# Mutating a minibinder against the urease accessory protein UreE

The target is UreE from Rhodocyclales, possibly a single domain of it: MLILNRRSDRPASDSVSLDYDERKRSRLKVTLASGQDAGIFLERGEHLHGGDKLAAEDESAVVEIHAAPEALIEAVATSPLLFARAAYHLGNRHVAVQIVAEPGGGRLRFQADHVLAEMVRGLGCAVSETTAPFEPESGAYSGQHHHAGGPNAPHDPGHGPHRAVPKIHQFRSH

The starting design is a helical minibinder of 77 residues: GESRILDILYEVLNEIDDEDERLLYEQARRYLETGEADEGLPFMRVLRSFSPEEKRLFFEFAYEIGERAERRRRARQ

The two are predicted to dock like this:
Amino acid sequence: MLILNRRSDRPASDSVSLDYDERKRSRLKVTLASGQDAGIFLERGEHLHGGDKLAAEDESAVVEIHAAPEALIEAVATSPLLFARAAYHLGNRHVAVQIVAEPGGGRLRFQADHVLAEMVRGLGCAVSETTAPFEPESGAYSGQHHHAGGPNAPHDPGHGPHRAVPKIHQFRSH
Amino acid sequence: GESRILDILYEVLNEIDDEDERLLYEQARRYLETGEADEGLPFMRVLRSFSPEEKRLFFEFAYEIGERAERRRRARQ
């Protein structure tokens, strides 16, 4: 079985379609578009996005990740203040949100949840159901080259590079 | 068969933390050497329904994956 264990910029020779919950997993057995089985084996805490490419350990394949369509709620805000309030309340509940800004407001998408849908409707958003790829916001600095330090890092009061997540800590914590 | 056992192994790997993953790899090596596994480990409950052949296959897969993870870890250090 192929083991997909590193990122690549090479052209893809195969693909796999995964929803958001699947793309958050660092260990996942998948069936590729070719029908071949593969195992995804990344560092814990890494997330996959549509368009990401993974190379097989034996270099036999490069696999492109596609974001599978999934059931979403879309909240439409018709003012900038409503848009900001809706995003704030979803974020305060730790909801993964895809944000699409538009003139005069915007759209917020999140995984289907009736309680959350009623909450944003109560704020004044128009709410609908849709089926689409889901690519929610990441942290402000994590979407480029930041690797997650873990939100529970003991709060290095200092700062970044010499306080980066200890590379050995995860393997030596026992 | 083999596909089912490998599916279960990947579900276990996804659910456990790094410490338990290392223990899983240690248990796989021990089982292949001695035929025995520590029944006190969290993942032992999943093995209770396995036949002896299925248990051996589970630990063979875990051993192989553990060796690959160790090689990858060393290559990045």

The site combines charged and nonpolar surfaces. Binder helix 1 and the start of helix 2 face the target's basic R25, R27, K29 and R44, which form salt bridges with binder D7, E11, D18 and E21. Binder helix 4 lies against target I3 and F41 and extends arginines toward target E43 and E57.

All structures and effects on binding described here are computed predictions, not measurements. Each mutant is made from the working design, the best sequence so far, and compared with it.

## 1. R76K

R76K is predicted to leave binding essentially unchanged. Binder R76, at the end of helix 4, forms a salt bridge with target E43, and lysine keeps both the charge and the bridge. The binder shifts and its N14 loses a hydrogen bond to target R25, at no evident cost. The starting sequence remains the working design.

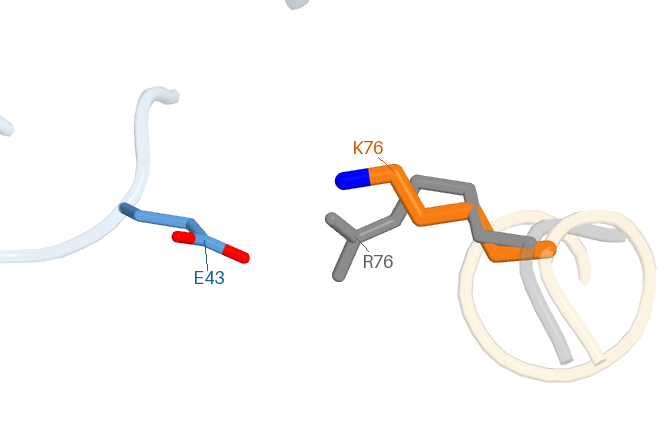
R76K beside target E43, with the old side chain in gray, the new one in orange and the target in blue. Only one of the repeated predictions is pictured each time, with dashes for its possible hydrogen bonds; some don't hold up in repeat predictions, and the text doesn't count them.

## 2. Y25I

The Y25I mutant is predicted to bind worse. Binder Y25, in helix 2, only grazes target F41, and isoleucine makes no lasting contact. The binder moves, bringing its R73 near the like-charged target R27 and breaking the hydrogen bond from its N14 to target R25. The tyrosine may therefore matter indirectly, by helping to position the helices, and it is retained.

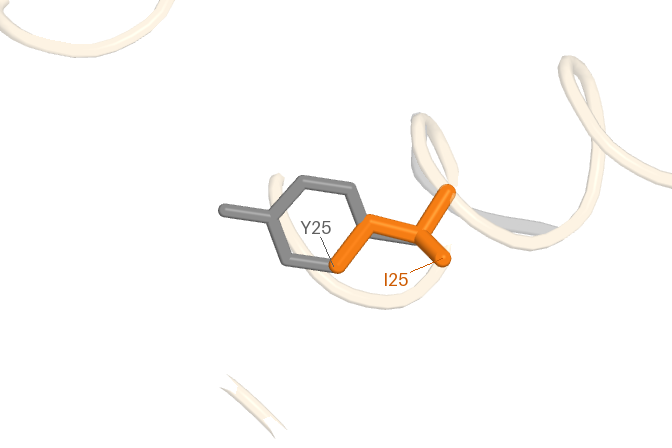
Y25I, with no target residue near enough to be drawn.

## 3. N14E

N14E is predicted to stabilize the complex. In helix 1, binder N14 lies against target R25 and hydrogen-bonds to it. Glutamate keeps the packing but bonds to the backbone of target S26 and R27. A carboxylate is a good acceptor for backbone NH groups, and its charge probably suits these basic surroundings.

As the pose adjusts, binder L13 and E21 reach target F41 and binder F61 reaches target M1, while binder Y10 and R72 stop packing against target M1 and N5, respectively. This mutant becomes the working design.

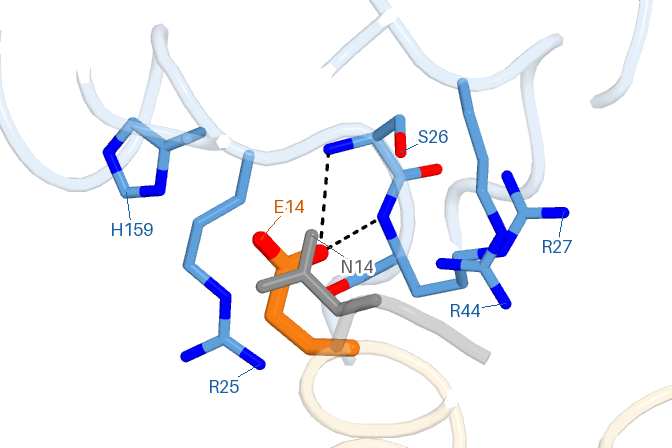
N14E among target R25, S26, R27, R44 and H159.

## 4. L13R

For L13R, the prediction is much worse binding. Binder L13, in helix 1, rests against target R27 and F41 and makes a backbone hydrogen bond with target R44. The mutant cannot be placed reliably, so its contacts are unknown. A likely explanation is that it replaces nonpolar packing with a positive charge close to the target's own arginines. Leucine stays.

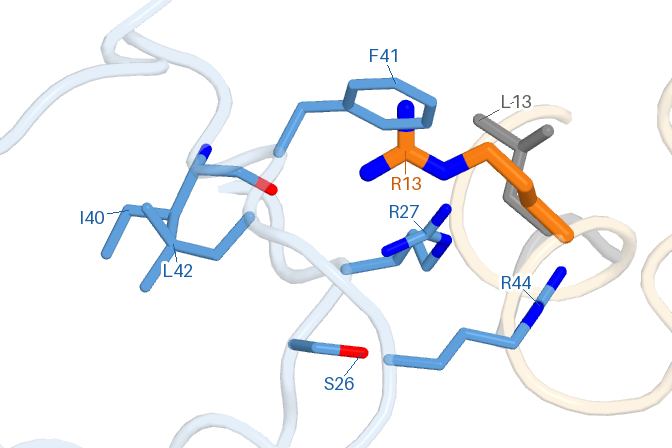
L13R overlaid on the earlier pose, with target residues including R27, F41 and R44.

## 5. R68F

R68F is predicted to destabilize the complex. Binder R68, in helix 4, lies against target I3 and forms a salt bridge with target E57. Phenylalanine touches both but cannot pair with the charge, and in the shifted pose binder R72 loses its hydrogen bond to the backbone of target N5. The lost bridge or an awkward fit of the rigid ring could be responsible; this mutant alone cannot distinguish them. It is set aside.

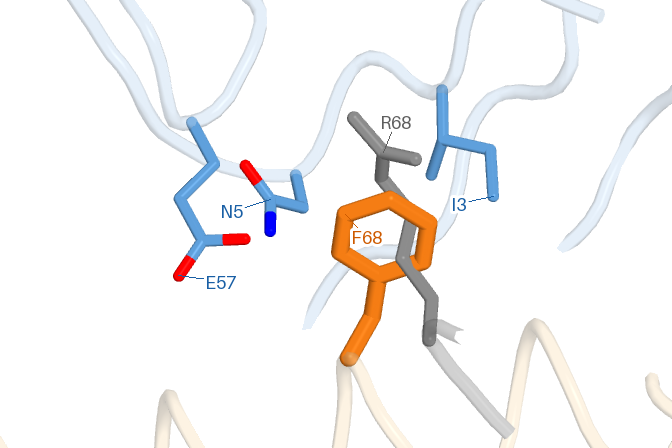
R68F next to target I3, N5 and E57.

## 6. E11Y

With E11Y, the design is predicted to bind worse. Binder E11, in helix 1, forms a salt bridge with target R25, which tyrosine merely brushes. The binder resettles, gaining contacts that include hydrogen bonds to target S26 and R27, but its E21 leaves target F41 and its F61 leaves target M1. The gains apparently do not make up for the lost charge pair and packing, and the mutation is dropped.

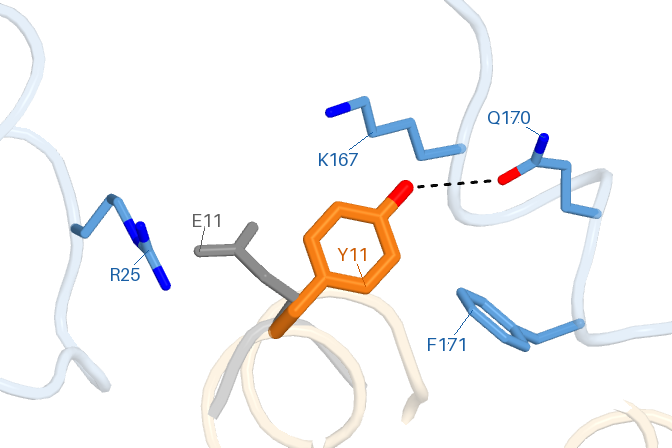
E11Y with target R25, K167, Q170 and F171.

## 7. R76K

R76K, now tested alongside N14E, is again predicted to be neutral. Lysine takes over the salt bridge to target E43, and the other contacts hold. The two basic side chains appear interchangeable here, and the working design keeps its arginine.

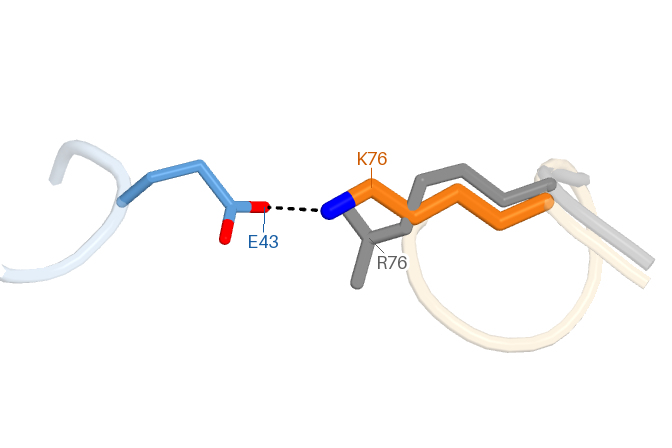
R76K and target E43, with the old binder superimposed on the new pose.

## 8. E14G

The E14G mutation is predicted to destabilize the complex. Glycine has no side chain to bond to the backbone of target S26 and R27, and it makes only glancing contact with target R25 and R27. The pose shifts, and the packing against target F41 and M1 that arrived with N14E is lost, while the older contacts of binder Y10 and R72 return. Glycine may also loosen helix 1. Glutamate is kept.

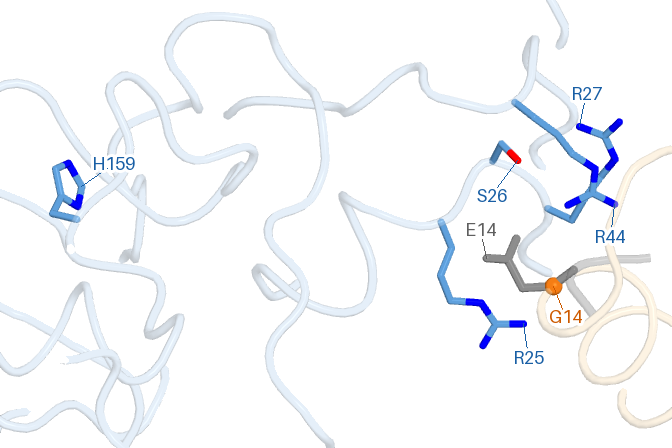
E14G near target R25, S26, R27, R44 and H159.

## 9. L13K

L13K is predicted to destabilize the complex severely. Where leucine nestles against target R27 and F41, lysine yields no dependable bound arrangement. Arginine behaves the same way, which supports the inference that this spot tolerates positive charge poorly, although neither mutant separates the added charge from the loss of leucine. The working design is unchanged.

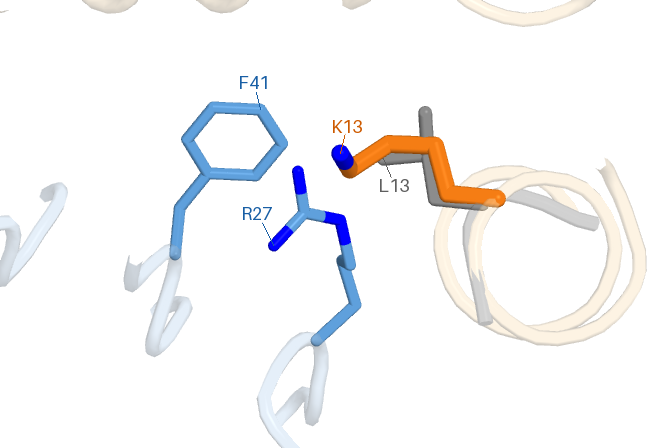
L13K placed on the earlier pose beside target R27 and F41.

## 10. Y10Q

The Y10Q mutant is predicted to bind far worse. Binder Y10, in helix 1, spreads across target R27, L28, K29 and G39, all in strands. With glutamine, the binder's position becomes uncertain. A glycine such as target G39 leaves room on a sheet for a flat ring, and a smaller, flexible, polar side chain probably cannot cover that surface. The mutation is discarded.

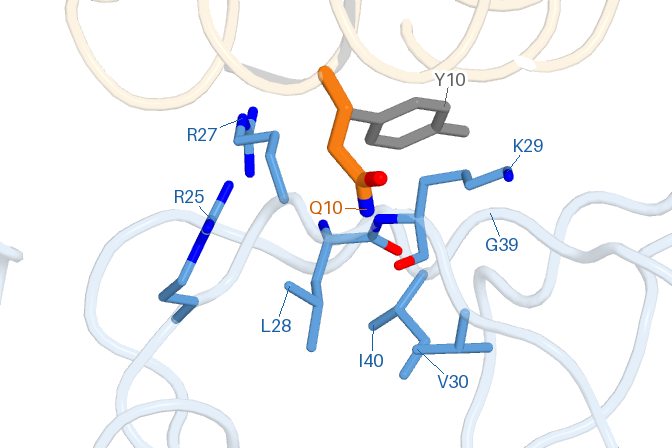
Y10Q overlaid on the earlier pose, with target residues including R27, L28, K29 and G39.

## 11. E14S

For E14S, worse binding is predicted. Serine hydrogen-bonds to target R25, as the original asparagine does, but lacks glutamate's bonds to the backbone of target S26 and R27. Binder Y10 regains target M1, while binder L13, F61 and E64 lose their packing against target F41, M1 and I3, respectively. Polarity alone seems insufficient without glutamate's reach or charge, so E14 remains.

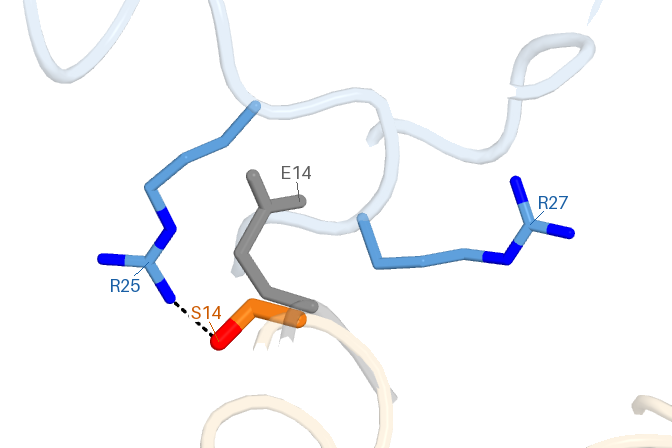
E14S alongside target R25 and R27.

## 12. E11I

E11I is predicted to destabilize the complex greatly. The salt bridge to target R25 gives way to a marginal contact. Binder E21, F61 and E64 also come away from target F41, M1 and I3, although binder Y10 picks up target M1.

Both replacements of binder E11 remove its charge pair, which suggests that the pair matters. The contacts do not clearly explain why isoleucine costs more than tyrosine. Glutamate stays in place.

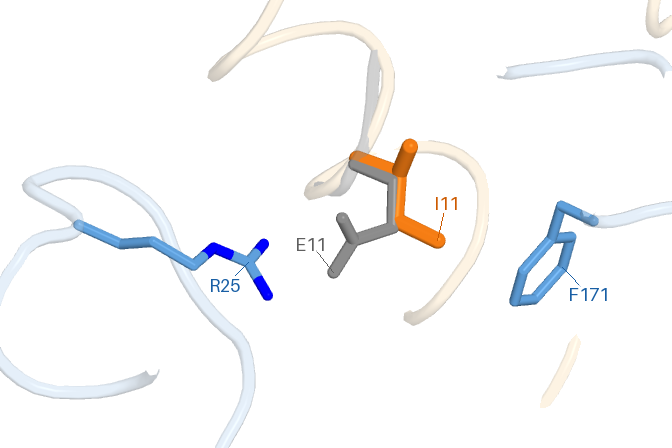
E11I with target R25 and F171.

## 13. D18Y

With D18Y, the design is predicted to bind much worse. Binder D18, at the start of helix 2, forms a salt bridge with target R44, which is also held by binder E21 and by backbone hydrogen bonds from binder L13 and I16. No trustworthy model of the mutant complex emerges. A bulky, neutral ring plausibly disrupts this network around the arginine, and aspartate is retained.

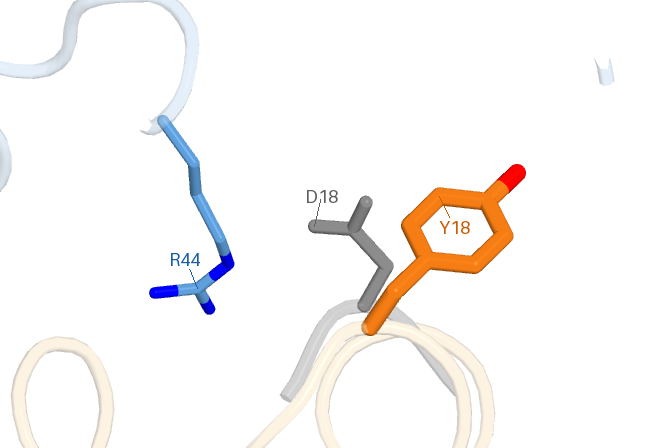
D18Y superimposed on the earlier pose next to target R44.

## 14. E14R

The E14R mutation is predicted to destabilize the complex sharply. It removes the carboxylate that bonds to the backbone of target S26 and R27, and the binder no longer finds a well-defined position. The arginine side chain donates hydrogen bonds where glutamate accepts them, and it would bring positive charge close to target R25 and R27. Repulsion could explain why it fares worse than glycine or serine. It is not carried forward.

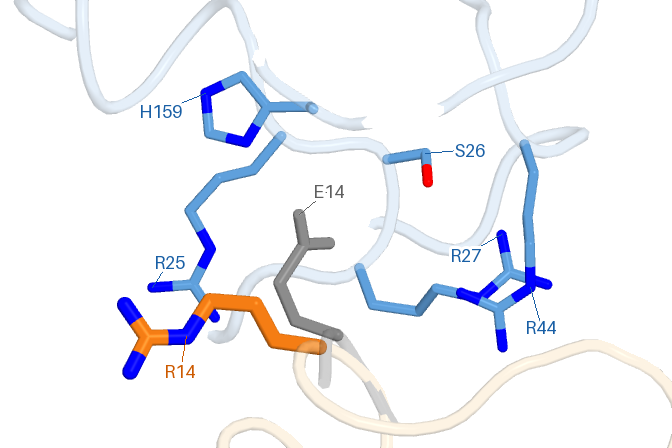
E14R laid onto the earlier pose among target R25, S26, R27, R44 and H159.

## 15. Y10F

The Y10F mutant is predicted to bind better. Phenylalanine preserves the ring's contacts with target R27, L28, K29 and G39, adds packing against target M1, and makes a backbone hydrogen bond with target R25. Binder E21 loses its contact with target F41.

Together with Y10Q, this suggests that the ring is the useful part of tyrosine. The hydroxyl may be costly to bury, or may keep the ring from settling closely. Y10F joins N14E in the working design.

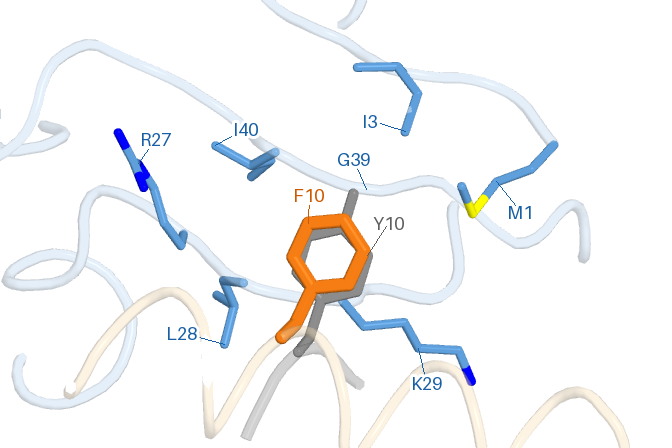
Y10F against target M1, I3, R27, L28, K29, G39 and I40.

## 16. R76H

R76H makes no appreciable difference to predicted binding. Histidine, shorter and mostly uncharged, gives up the salt bridge to target E43 and finds no other steady partner. The bridge that lysine preserves thus seems to contribute little, perhaps because it lies at a mobile, solvated helix end. The working design keeps R76.

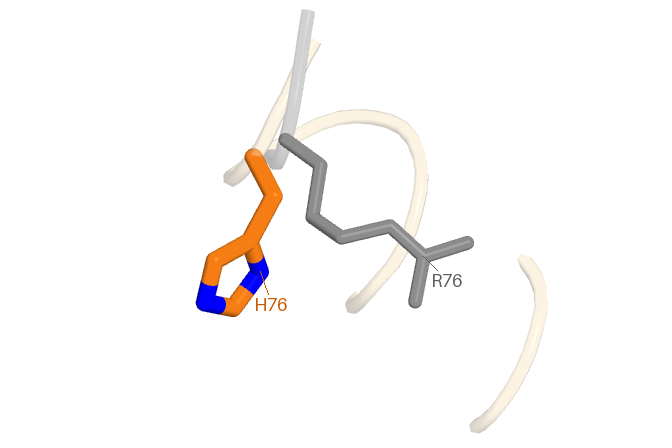
R76H, with no target residue within drawing distance.

## 17. R68I

R68I is predicted to stabilize the complex. In the current working design, binder R68 touches target I3 but no longer shows a salt bridge to target E57. Isoleucine fits against target I3, N5 and F41 together. Binder E21 also returns to target F41, and binder R72 comes to rest against target E43.

Since phenylalanine is unfavorable here, the gain probably reflects isoleucine's compact, branched shape as well as its nonpolar character, though the two are tested in different backgrounds. R68I is carried forward.

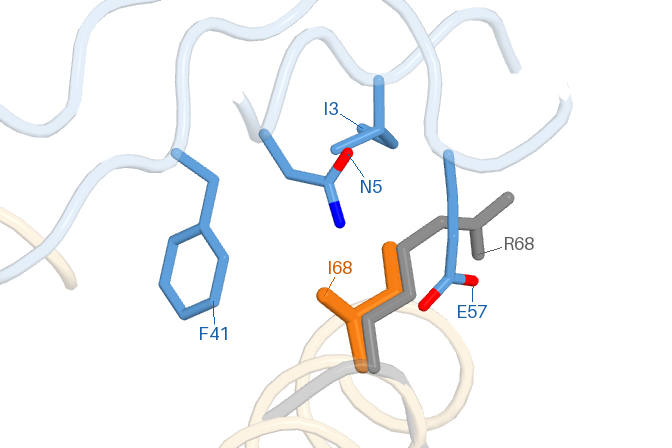
R68I beside target I3, N5, F41 and E57.

## The resulting design

The best design overall, Y10F/N14E/R68I, is predicted to bind far better than the starting design, and its interface is modelled with confidence.

Its sequence is: GESRILDILFEVLEEIDDEDERLLYEQARRYLETGEADEGLPFMRVLRSFSPEEKRLFFEFAYEIGEIAERRRRARQ

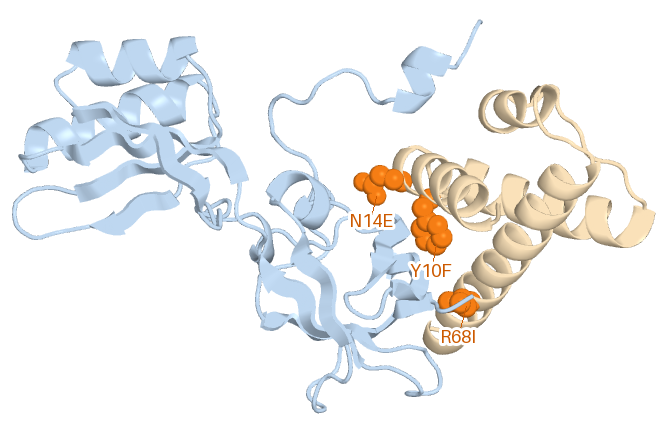
The whole complex, with the target in pale blue, the binder in pale orange and the side chains of Y10F/N14E/R68I as orange spheres.

## What this target wants from a binder

The predictions favor acidic side chains facing the target's basic patch. Binder E11 pairs with target R25, binder D18 pairs with target R44, and binder E14 reaches the backbone of target S26 and R27. Binder D7 and E21 add further salt bridges, though neither is tested by mutation.

Among these charges, the favored design has well-fitted nonpolar groups: an aromatic ring at binder position 10, preferably phenylalanine, over the target strands around G39; leucine at 13 against target R27 and F41; and isoleucine at 68 against target I3, N5 and F41. Binder position 76 is permissive, accepting arginine, lysine or histidine.

In the binder, the predictions argue against positive charge at 13 or 14, short side chains at 14, loss of the acid at 11 or 18, glutamine at 10 and phenylalanine at 68. They also favor keeping binder Y25 over isoleucine, even though it scarcely meets the target.